# A nanobody interface on a bacterial TIGR02444 family protein

The target is a bacterial protein of the TIGR02444 family, or possibly one domain of it. Its site is mostly helical, with exposed leucines and an isoleucine among many charged side chains. All structures and binding effects described here are computed predictions, not measurements.

Target sequence: MVTVQLPDFALRVHREDGVEQACVLLQDRFGLDVNLMLFAARVGVAGQLTTDTLAVASERVARWHSEIVRPLRAVRRRLKSGPPPAPSPATTELREQLKAVEIRAELIELDELDALVPDSEPVGGDTVARVAEALTMVVRAQSDRPLTSDEDAALATIAAAAAGVGNT

Starting nanobody: QVQLVESGGGLVQPGGSLRLSCVDSRSFLGGAETNWYRQAPGKERELVAALTISGITFYADSVKGRFTISRDNAKNTVYLQMRDLKPEDTAVYYCNLLYLVSDDGSPWGQGTQVTVSS

A model of the two together, with the target as the first chain:
């Protein structure tokens, strides 16, 4: 198995059909950091995610995500259609500059998480199921309630995409 | 919106060299996967080279050893250095940039024509 660094993995998984929508659903319902979910999936591709590994990763990035990444994303998204004077040529320029800053902030978070990915171990069995278990651990850190069928489907979509990207 | 400008194409003799450039002046290329495609008349667009965010490269077998993809983050520019050019390399070459954050997918530019003739 070729080792895939987290920023490359994240880009490729997020581009797979249905993954963006699945991530949005889980983020909205559980307040999840999508980068932390992609980290969990990356670990699950090449090994077994532990609660200790997840806890360390979450603590490393939680404030960066909530205080830097989310606010940047929110402003970028708001500037697409308003408030006045947006949209205009000048505010479109501002929005593009902000997008570049947001990309840097995302990469900083992904690099922090990448440093915490454990060494790969030979694993057999069902990679999709192992990744789904890792993603469920992230959800369970936020909620004990039973998952609905669309939440289960969202986890399955991300797990299948992650397993496919990890197979390369 | 995003302004991709490909340049550096032209007419060249077999065995010659060209360097293609792709510029996106408003972005951070360190957060993008960068790709070069080509399309010859009557053929499908094919991936010839890619450079990932983490610096891993891919080359199609037909260009391996002759083409080199690189980027210069200070100039916010992606390059495709083409050496030992052959008539079968004749095509329109397209740059494609995939960013960690994108609202508008992966639009294609107009491309740059490379013509290799004896």
């Amino acid at each position: 198995m070729v080792t895939v660094q987290l920023p490359d993995f994240a880009l490729r998984v997020h581009r797979e059909d249905g993954v963006e929508q699945a991530c949005v659903l889980l983020q909205d319902r559980f307040g999840l950091d999508v980068n932390l979910m992609l980290f969990a999936a990356r670990v699950g591709v090449a090994g077994q995610l532990t609660t200790d590994t997840l806890a360390v990763a979450s603590e490393r990035v939680a404030r960066w995500h909530s205080e830097i990444v989310r606010p940047l994303r929110a402003v970028r998204r708001r500037l697409k259609s308003g408030p006045p004077p947006a949209p205009s040529p000048a505010t479109t320029e501002l929005r593009e500059q902000l997008k570049a800053v947001e990309i840097r902030a995302e990469l900083i978070e992904l690099d922090e998480l990448d440093a915490l990915v454990p060494d790969s171990e030979p694993v057999g069995g069902d990679t999709v199921a192992r990744v789904a278990e890792a993603l469920t651990m992230v959800v369970r850190a936020q909620s004990d309630r039973p998952l609905t069928s669309d939440e289960d489907a969202a986890l399955a979509t991300i797990a299948a995409a992650a397993a496919g990207v990890g197979n390369t | 919106q995003v302004q991709l400008v490909e340049s550096g194409g032209g007419l060249v003799q077999p065995g010659g060299s060209l360097r293609l450039s792709c510029v996106d002046s408003r972005s951070f290329l360190g957060g993008a996967e960068t790709n070069w495609y080509r399309q010859a008349p009557g053929k499908e667009r094919e991936l010839v080279a890619a450079l990932t965010i983490s610096g891993i490269t891919f080359y199609a077998d037909s260009v391996k050893g002759r083409f080199t993809i690189s980027r210069d983050n200070a100039k916010n520019t992606v390059y495709l250095q083409m050496r030992d050019l052959k008539p079968e390399d004749t095509a329109v070459y397209y740059c494609n940039l995939l960013y960690l954050v994108s609202d508008d997918g992966s639009p294609w530019g107009q491309g740059t024509q490379v013509t290799v003739s004896s």

Numbering is sequential along each chain, without an antibody scheme. Binder residues are spelled out (leucine 100), and target residues are abbreviated (Leu107). Each step tests several replacements together against the working design, the best so far, so their individual effects are uncertain.

## The three loops around Leu11 and Leu107

Step 1 changes isoleucine 53 to leucine, serine 102 to proline and aspartate 104 to glutamate. Isoleucine 53 rests on Pro7 and Leu11, while the other two lack steady contacts. The variant ranks lower. Leucine keeps those contacts, proline reaches His14 and Glu20, and glutamate pairs with Lys80 and Arg95. Glutamate also lies near Glu96, where repulsion may offset these gains.

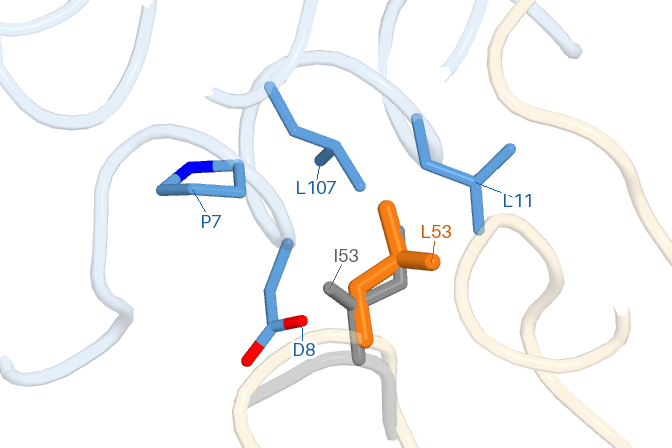
Isoleucine 53 to leucine near Pro7, Asp8 and Leu11, with the old side chain gray, the new one orange and target residues blue. Throughout, dashed lines are the polar contacts of just the one model drawn; the discussion ignores those that don't recur across predictions.

Step 2 changes glycine 30 to asparagine, glycine 31 to alanine and leucine 98 to serine. The glycines graze Leu107 and Ile103, respectively, and the leucine lies against Arg15. The set is predicted to be neutral. The pose shifts, but all three new residues touch the target only lightly.

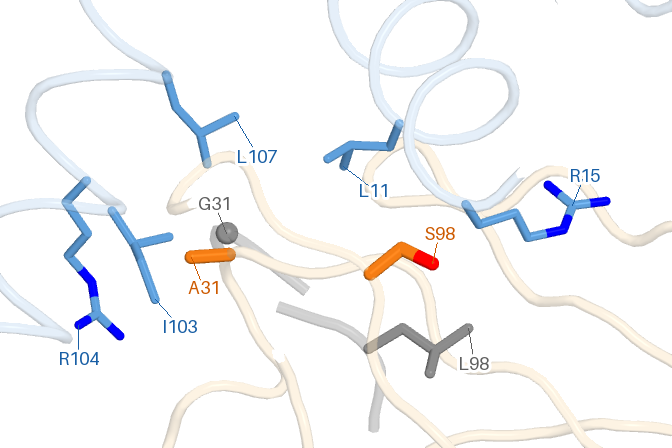
Glycine 31 to alanine and leucine 98 to serine, near Leu11, Arg15 and Ile103.

Step 3 changes glycine 31 to tryptophan, isoleucine 53 to leucine and serine 54 to arginine, removing hydroxyl hydrogen bonds to Gln5 and Asp8. Predicted affinity decreases. Tryptophan covers Ile103, Arg104 and Leu107, and arginine pairs with Asp111. However, arginine 26 leaves Glu93 and Glu96, perhaps because the added bulk displaces CDR1.

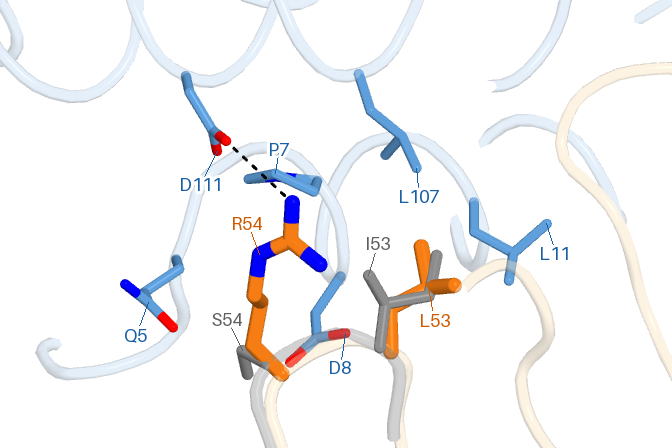
Serine 54 to arginine and isoleucine 53 to leucine, near Gln5, Asp8 and Asp111.

Step 4 changes serine 27 to leucine, serine 54 to tyrosine and leucine 100 to isoleucine. Serine 27 brushes Ala100, serine 54 bonds to Gln5 and Asp8, and leucine 100 sits on Leu107 and Leu110. The combination is predicted to be strongly deleterious. No reliable pose emerges, so contacts cannot identify the cause.

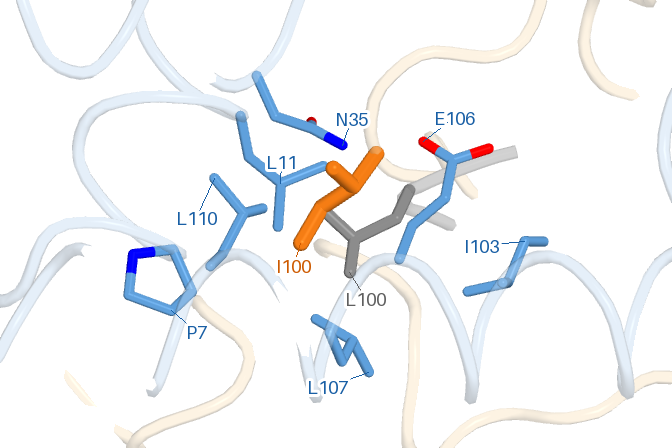
Leucine 100 to isoleucine, near Leu11, Leu107 and Leu110.

## CDR1, CDR3 and the arginines of the site

Step 5 changes glycine 30 to serine, leucine 98 to valine and aspartate 104 to glutamate. Of the old residues, only the leucine has a firm contact, with Arg15. The result is inferior by the score. Valine trades Arg15 for Leu11, serine finds no steady partner, and glutamate pairs with Arg76 and Arg95. Arginine 26 loses Glu93, but the contacts offer no clear explanation.

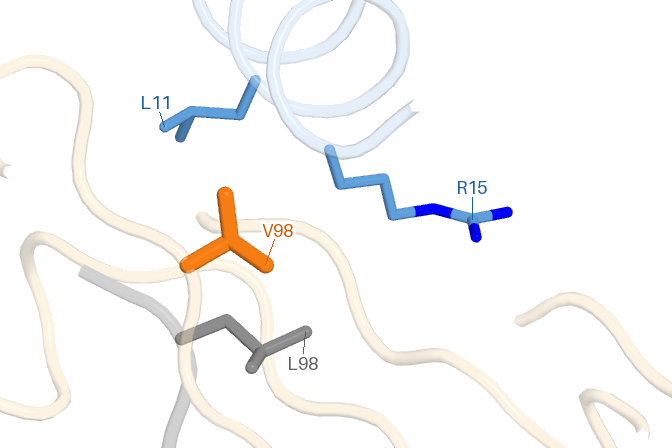
Leucine 98 to valine, beside Leu11 and Arg15.

Step 6 changes glycine 31, leucine 100 and aspartate 103 to glutamate. The first two face the nonpolar Ile103, Leu107 and Leu110, while the aspartate pairs with Arg76 and Arg95. Predicted affinity decreases sharply, and the complex cannot be modelled with confidence. Burying carboxylates against hydrocarbon is a plausible cause, since they lose water without gaining a partner.

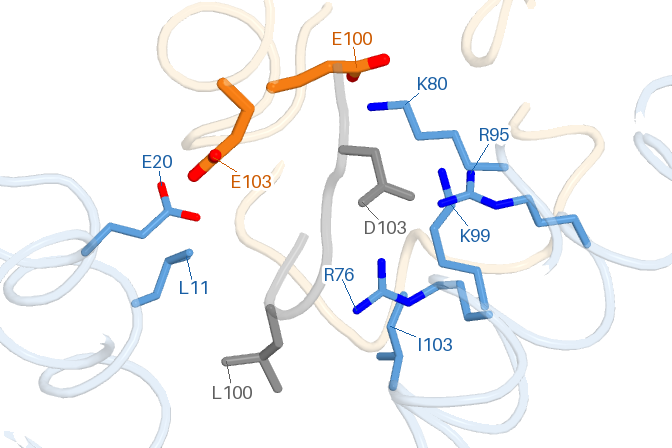
Leucine 100 and aspartate 103 to glutamate, overlaid on the working design's pose near Leu11, Arg76 and Arg95.

Step 7 changes serine 27 to threonine, leucine 98 to phenylalanine and valine 101 to asparagine. The old residues touch Ala100 (lightly), Arg15, and a pocket of Arg76, Lys99, Glu102 and Ile103, respectively. The variant ranks lower. Phenylalanine adds Leu11, and asparagine hydrogen-bonds to Glu102 and the Lys99 backbone. Leucine 100, however, slips off Leu107 and Leu110, which probably costs more than the polar bonds return.

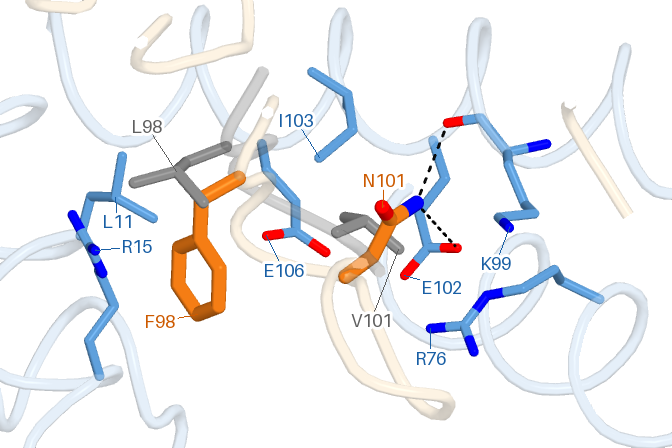
Valine 101 to asparagine and leucine 98 to phenylalanine, near Arg15, Lys99 and Glu102.

## The Ile103–Leu107 patch and the Asp8 edge

Step 8 changes glycine 31 to isoleucine, isoleucine 53 to leucine and serine 106 to asparagine. The glycine skims Ile103, isoleucine 53 touches Pro7 and Leu11, and the serine has no steady partner. The set is predicted to be beneficial and becomes the working design. In a shifted pose, isoleucine 31 covers Ala100, Ile103, Arg104 and Leu107, and leucine 53 spans Leu11 and Leu107. Asparagine makes no steady contact. Aliphatic groups closing on the patch from both sides probably account for the gain.

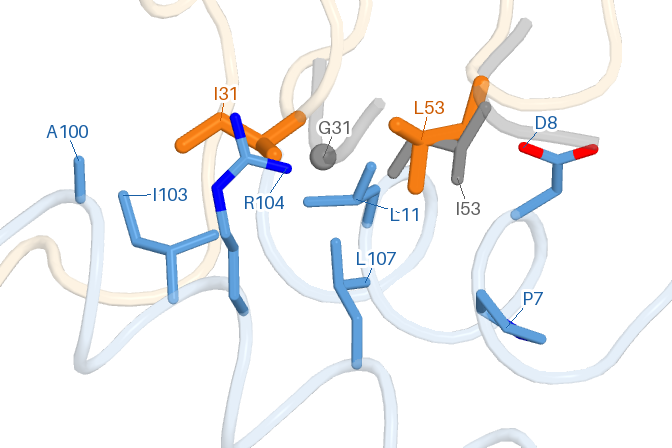
Isoleucine 53 to leucine and glycine 31 to isoleucine, around Leu11, Ile103 and Leu107.

Step 9 changes serine 54 to glycine, leucine 100 to isoleucine and aspartate 104 to proline. The serine bonds to Asp8, and the leucine touches Leu11, Glu106, Leu107 and Leu110. The aspartate now pairs with Arg76, Lys80, Arg95 and Lys99. The replacements are predicted to be harmful. Glycine retains only the backbone bond, isoleucine exchanges Leu107 for Ala10, and proline forfeits the salt bridges. Any of these losses could contribute.

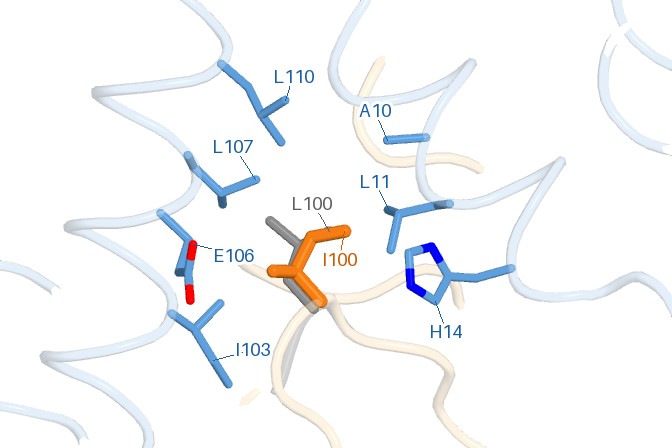
Leucine 100 to isoleucine, near Ala10, Leu11, Leu107 and Leu110.

Step 10 changes leucine 53 to glutamate, serine 54 to arginine and leucine 98 to valine. These residues contact Leu11 and Leu107, Asp8, and Leu11 and Arg15, respectively. Predicted affinity is about unchanged, and the working design stays. Glutamate preserves the packing but approaches the like-charged Asp8. Arginine pairs with Asp111 and valine adds His14, possibly compensating.

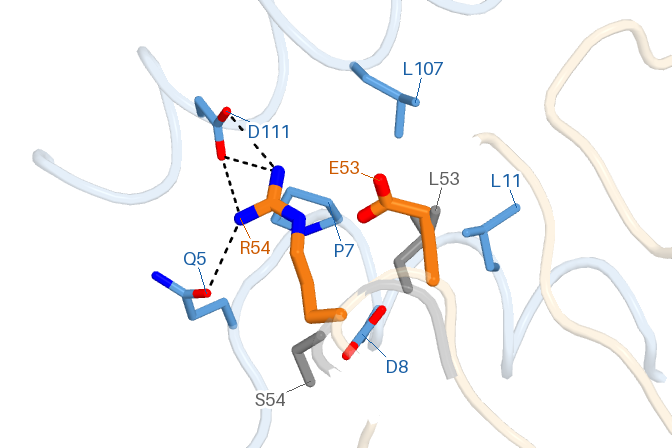
Leucine 53 to glutamate and serine 54 to arginine, near Asp8, Leu107 and Asp111.

## From Arg12 to the basic cluster

Step 11 changes leucine 98 to valine, tyrosine 99 to isoleucine and valine 101 to leucine. The old residues lie on Leu11 and Arg15, on Ile103, and in the pocket beside Glu102, respectively. The variant is superior by the score and is carried forward. Valine 98 adds His14, while tyrosine 37 and leucine 47 of the framework reach Arg15. Positions 99 and 101 keep their partners, so any benefit there may come from closer fit.

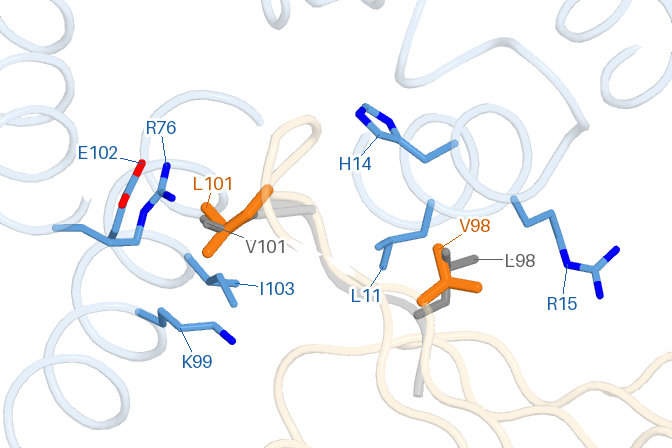
Valine 101 to leucine and leucine 98 to valine, near His14, Arg15, Lys99 and Ile103.

Step 12 changes glutamate 33 to leucine, serine 102 to proline and aspartate 104 to glutamate. Glutamate 33 pairs with Arg12 and Arg15, the serine bonds to His14 and touches Glu20, and the aspartate pairs with Arg76, Arg95 and Lys99. Predicted affinity increases, and all three are kept. Leucine lies along Leu11, Arg12 and Arg15, proline meets Glu20, Cys23 and Val24, and glutamate 104 preserves the salt bridges. Nonpolar burial apparently outweighs the lost polar bonds. The latter two replacements also appear in step 1, so their value may depend on context, or leucine 33 may supply the gain.

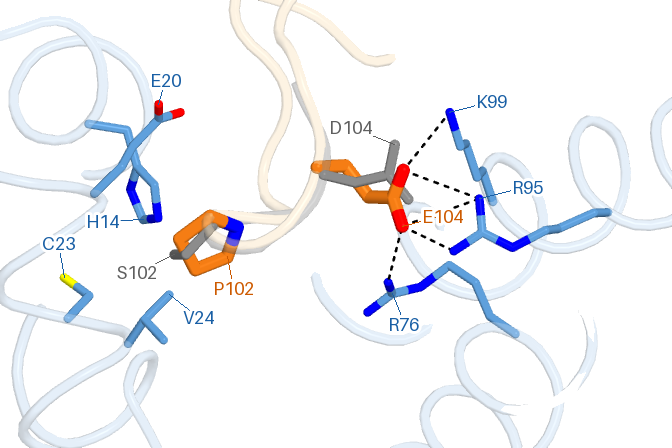
Aspartate 104 to glutamate and serine 102 to proline, near Cys23, Val24, Arg76 and Arg95.

## The nonpolar center and its rim

Step 13 changes isoleucine 31 to glutamate, leucine 53 to aspartate and aspartate 103 to phenylalanine. The first two flank Leu107, and the third pairs with Arg76 and Arg77. The variant ranks far lower and yields no dependable pose. It probably mismatches both regions, putting charge on the nonpolar patch and removing it from the basic one.

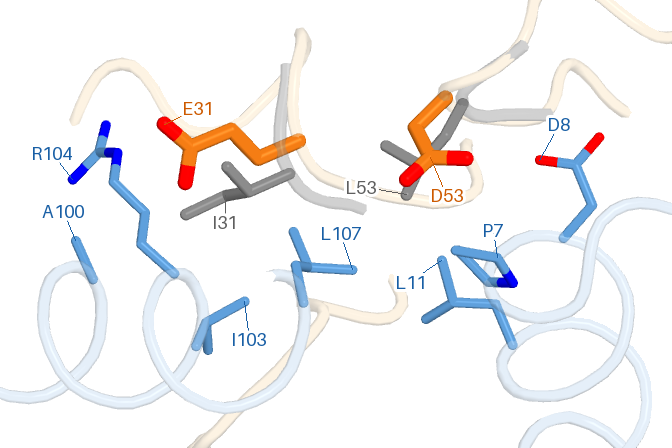
Leucine 53 to aspartate and isoleucine 31 to glutamate, overlaid on the working design's pose near Asp8, Ile103 and Leu107.

Step 14 changes leucine 33 to glutamate, valine 98 to leucine and proline 102 to serine, restoring starting residues. The outgoing side chains cover the stretch from Leu11 to Val24. The reversal is predicted to be very harmful. Salt bridges to Arg12 and Arg15 return, as does the hydrogen bond to His14, but position 33 loses Leu11 and position 102 loses Cys23 and Val24. This again suggests that packing matters more here.

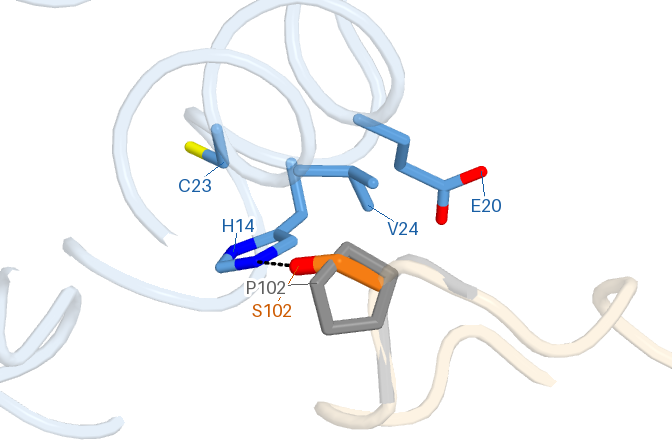
Proline 102 to serine, near His14, Glu20, Cys23 and Val24.

Step 15 changes arginine 26 to glycine, leucine 53 to phenylalanine and asparagine 106 to glutamate. The old residues bond to Glu93, to Asp8 (through the binder backbone) and to Glu20, respectively. The result is inferior by the score. Glycine loses contact, phenylalanine gains Pro7 but drops the Asp8 bond, and glutamate faces the like-charged Glu20. Each may weaken the polar rim.

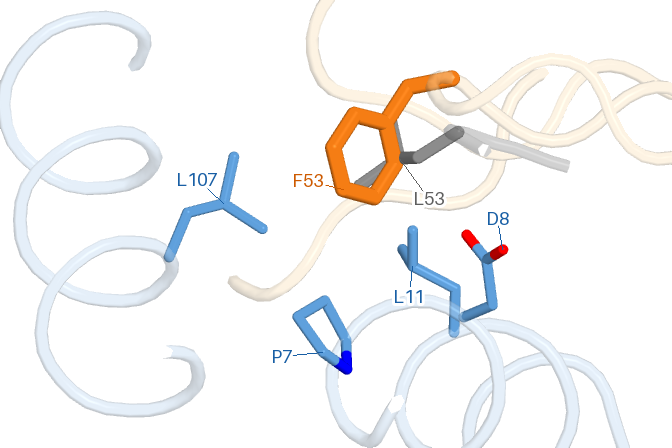
Leucine 53 to phenylalanine, near Pro7, Asp8, Leu11 and Leu107.

Step 16 changes leucine 53 to phenylalanine, isoleucine 99 to valine and leucine 100 to proline. Leucine 53 spans Leu11 and Leu107, and the isoleucine touches Ile103. Leucine 100 sits among Ala10, Leu11, His14, Glu106, Leu107 and Leu110. Predicted affinity decreases. Valine keeps Ile103, but proline no longer reaches Leu107 or Leu110, and positions 53 and 54 lose their backbone bonds to Asp8. Both losses are likely contributors.

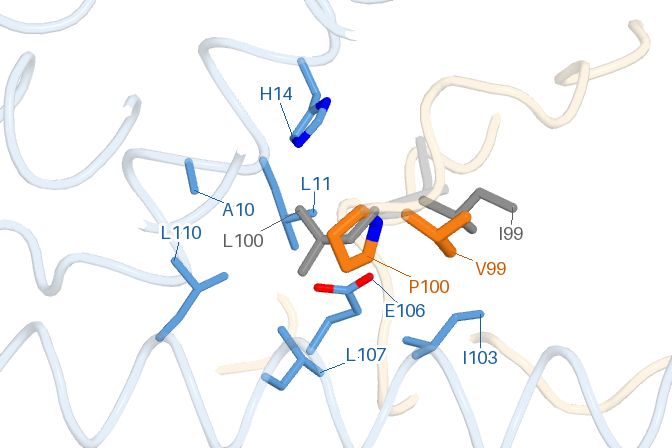
Leucine 100 to proline and isoleucine 99 to valine, near Ile103, Leu107 and Leu110.

## The interface as a whole

The best design is that of step 12, which includes the replacements of steps 8 and 11. It ranks far higher than the start, and its interface is predicted with confidence.

Final sequence: QVQLVESGGGLVQPGGSLRLSCVDSRSFLGIALTNWYRQAPGKERELVAALTLSGITFYADSVKGRFTISRDNAKNTVYLQMRDLKPEDTAVYYCNLVILLPDEGNPWGQGTQVTVSS

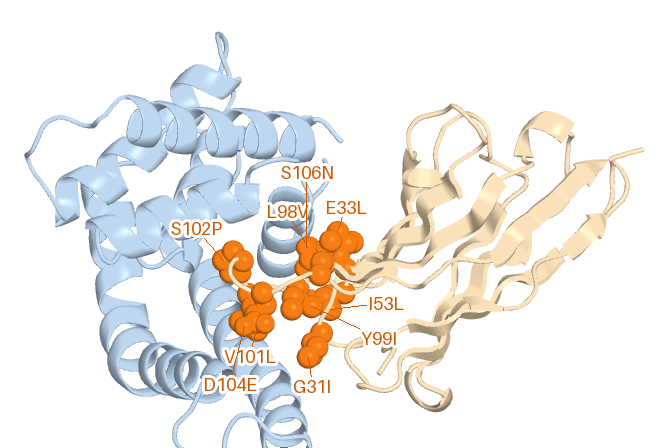
The final complex, with the target pale blue, the binder pale orange and side chains that differ from the start as orange spheres.

The predictions favor an aliphatic center, with isoleucine 31 and leucines 53 and 100 around Leu107, and isoleucine 99 and leucine 101 against Ile103. Leucine 33, valine 98 and proline 102 extend this packing from Leu11 to Val24, even at the expense of salt bridges. At the rim, they favor acids at binder positions 103 and 104 for the cluster around Arg76, threonine 52 and serine 54 for Asp8, arginine 26 for Glu93, and asparagine 106 for Glu20.

Although no replacement is tested alone, the predictions argue against replacing leucine 100, placing an acid at binder positions 31 or 106, adding aromatic bulk at 31, 53 or 54, or removing the negative charge at 103 or 104.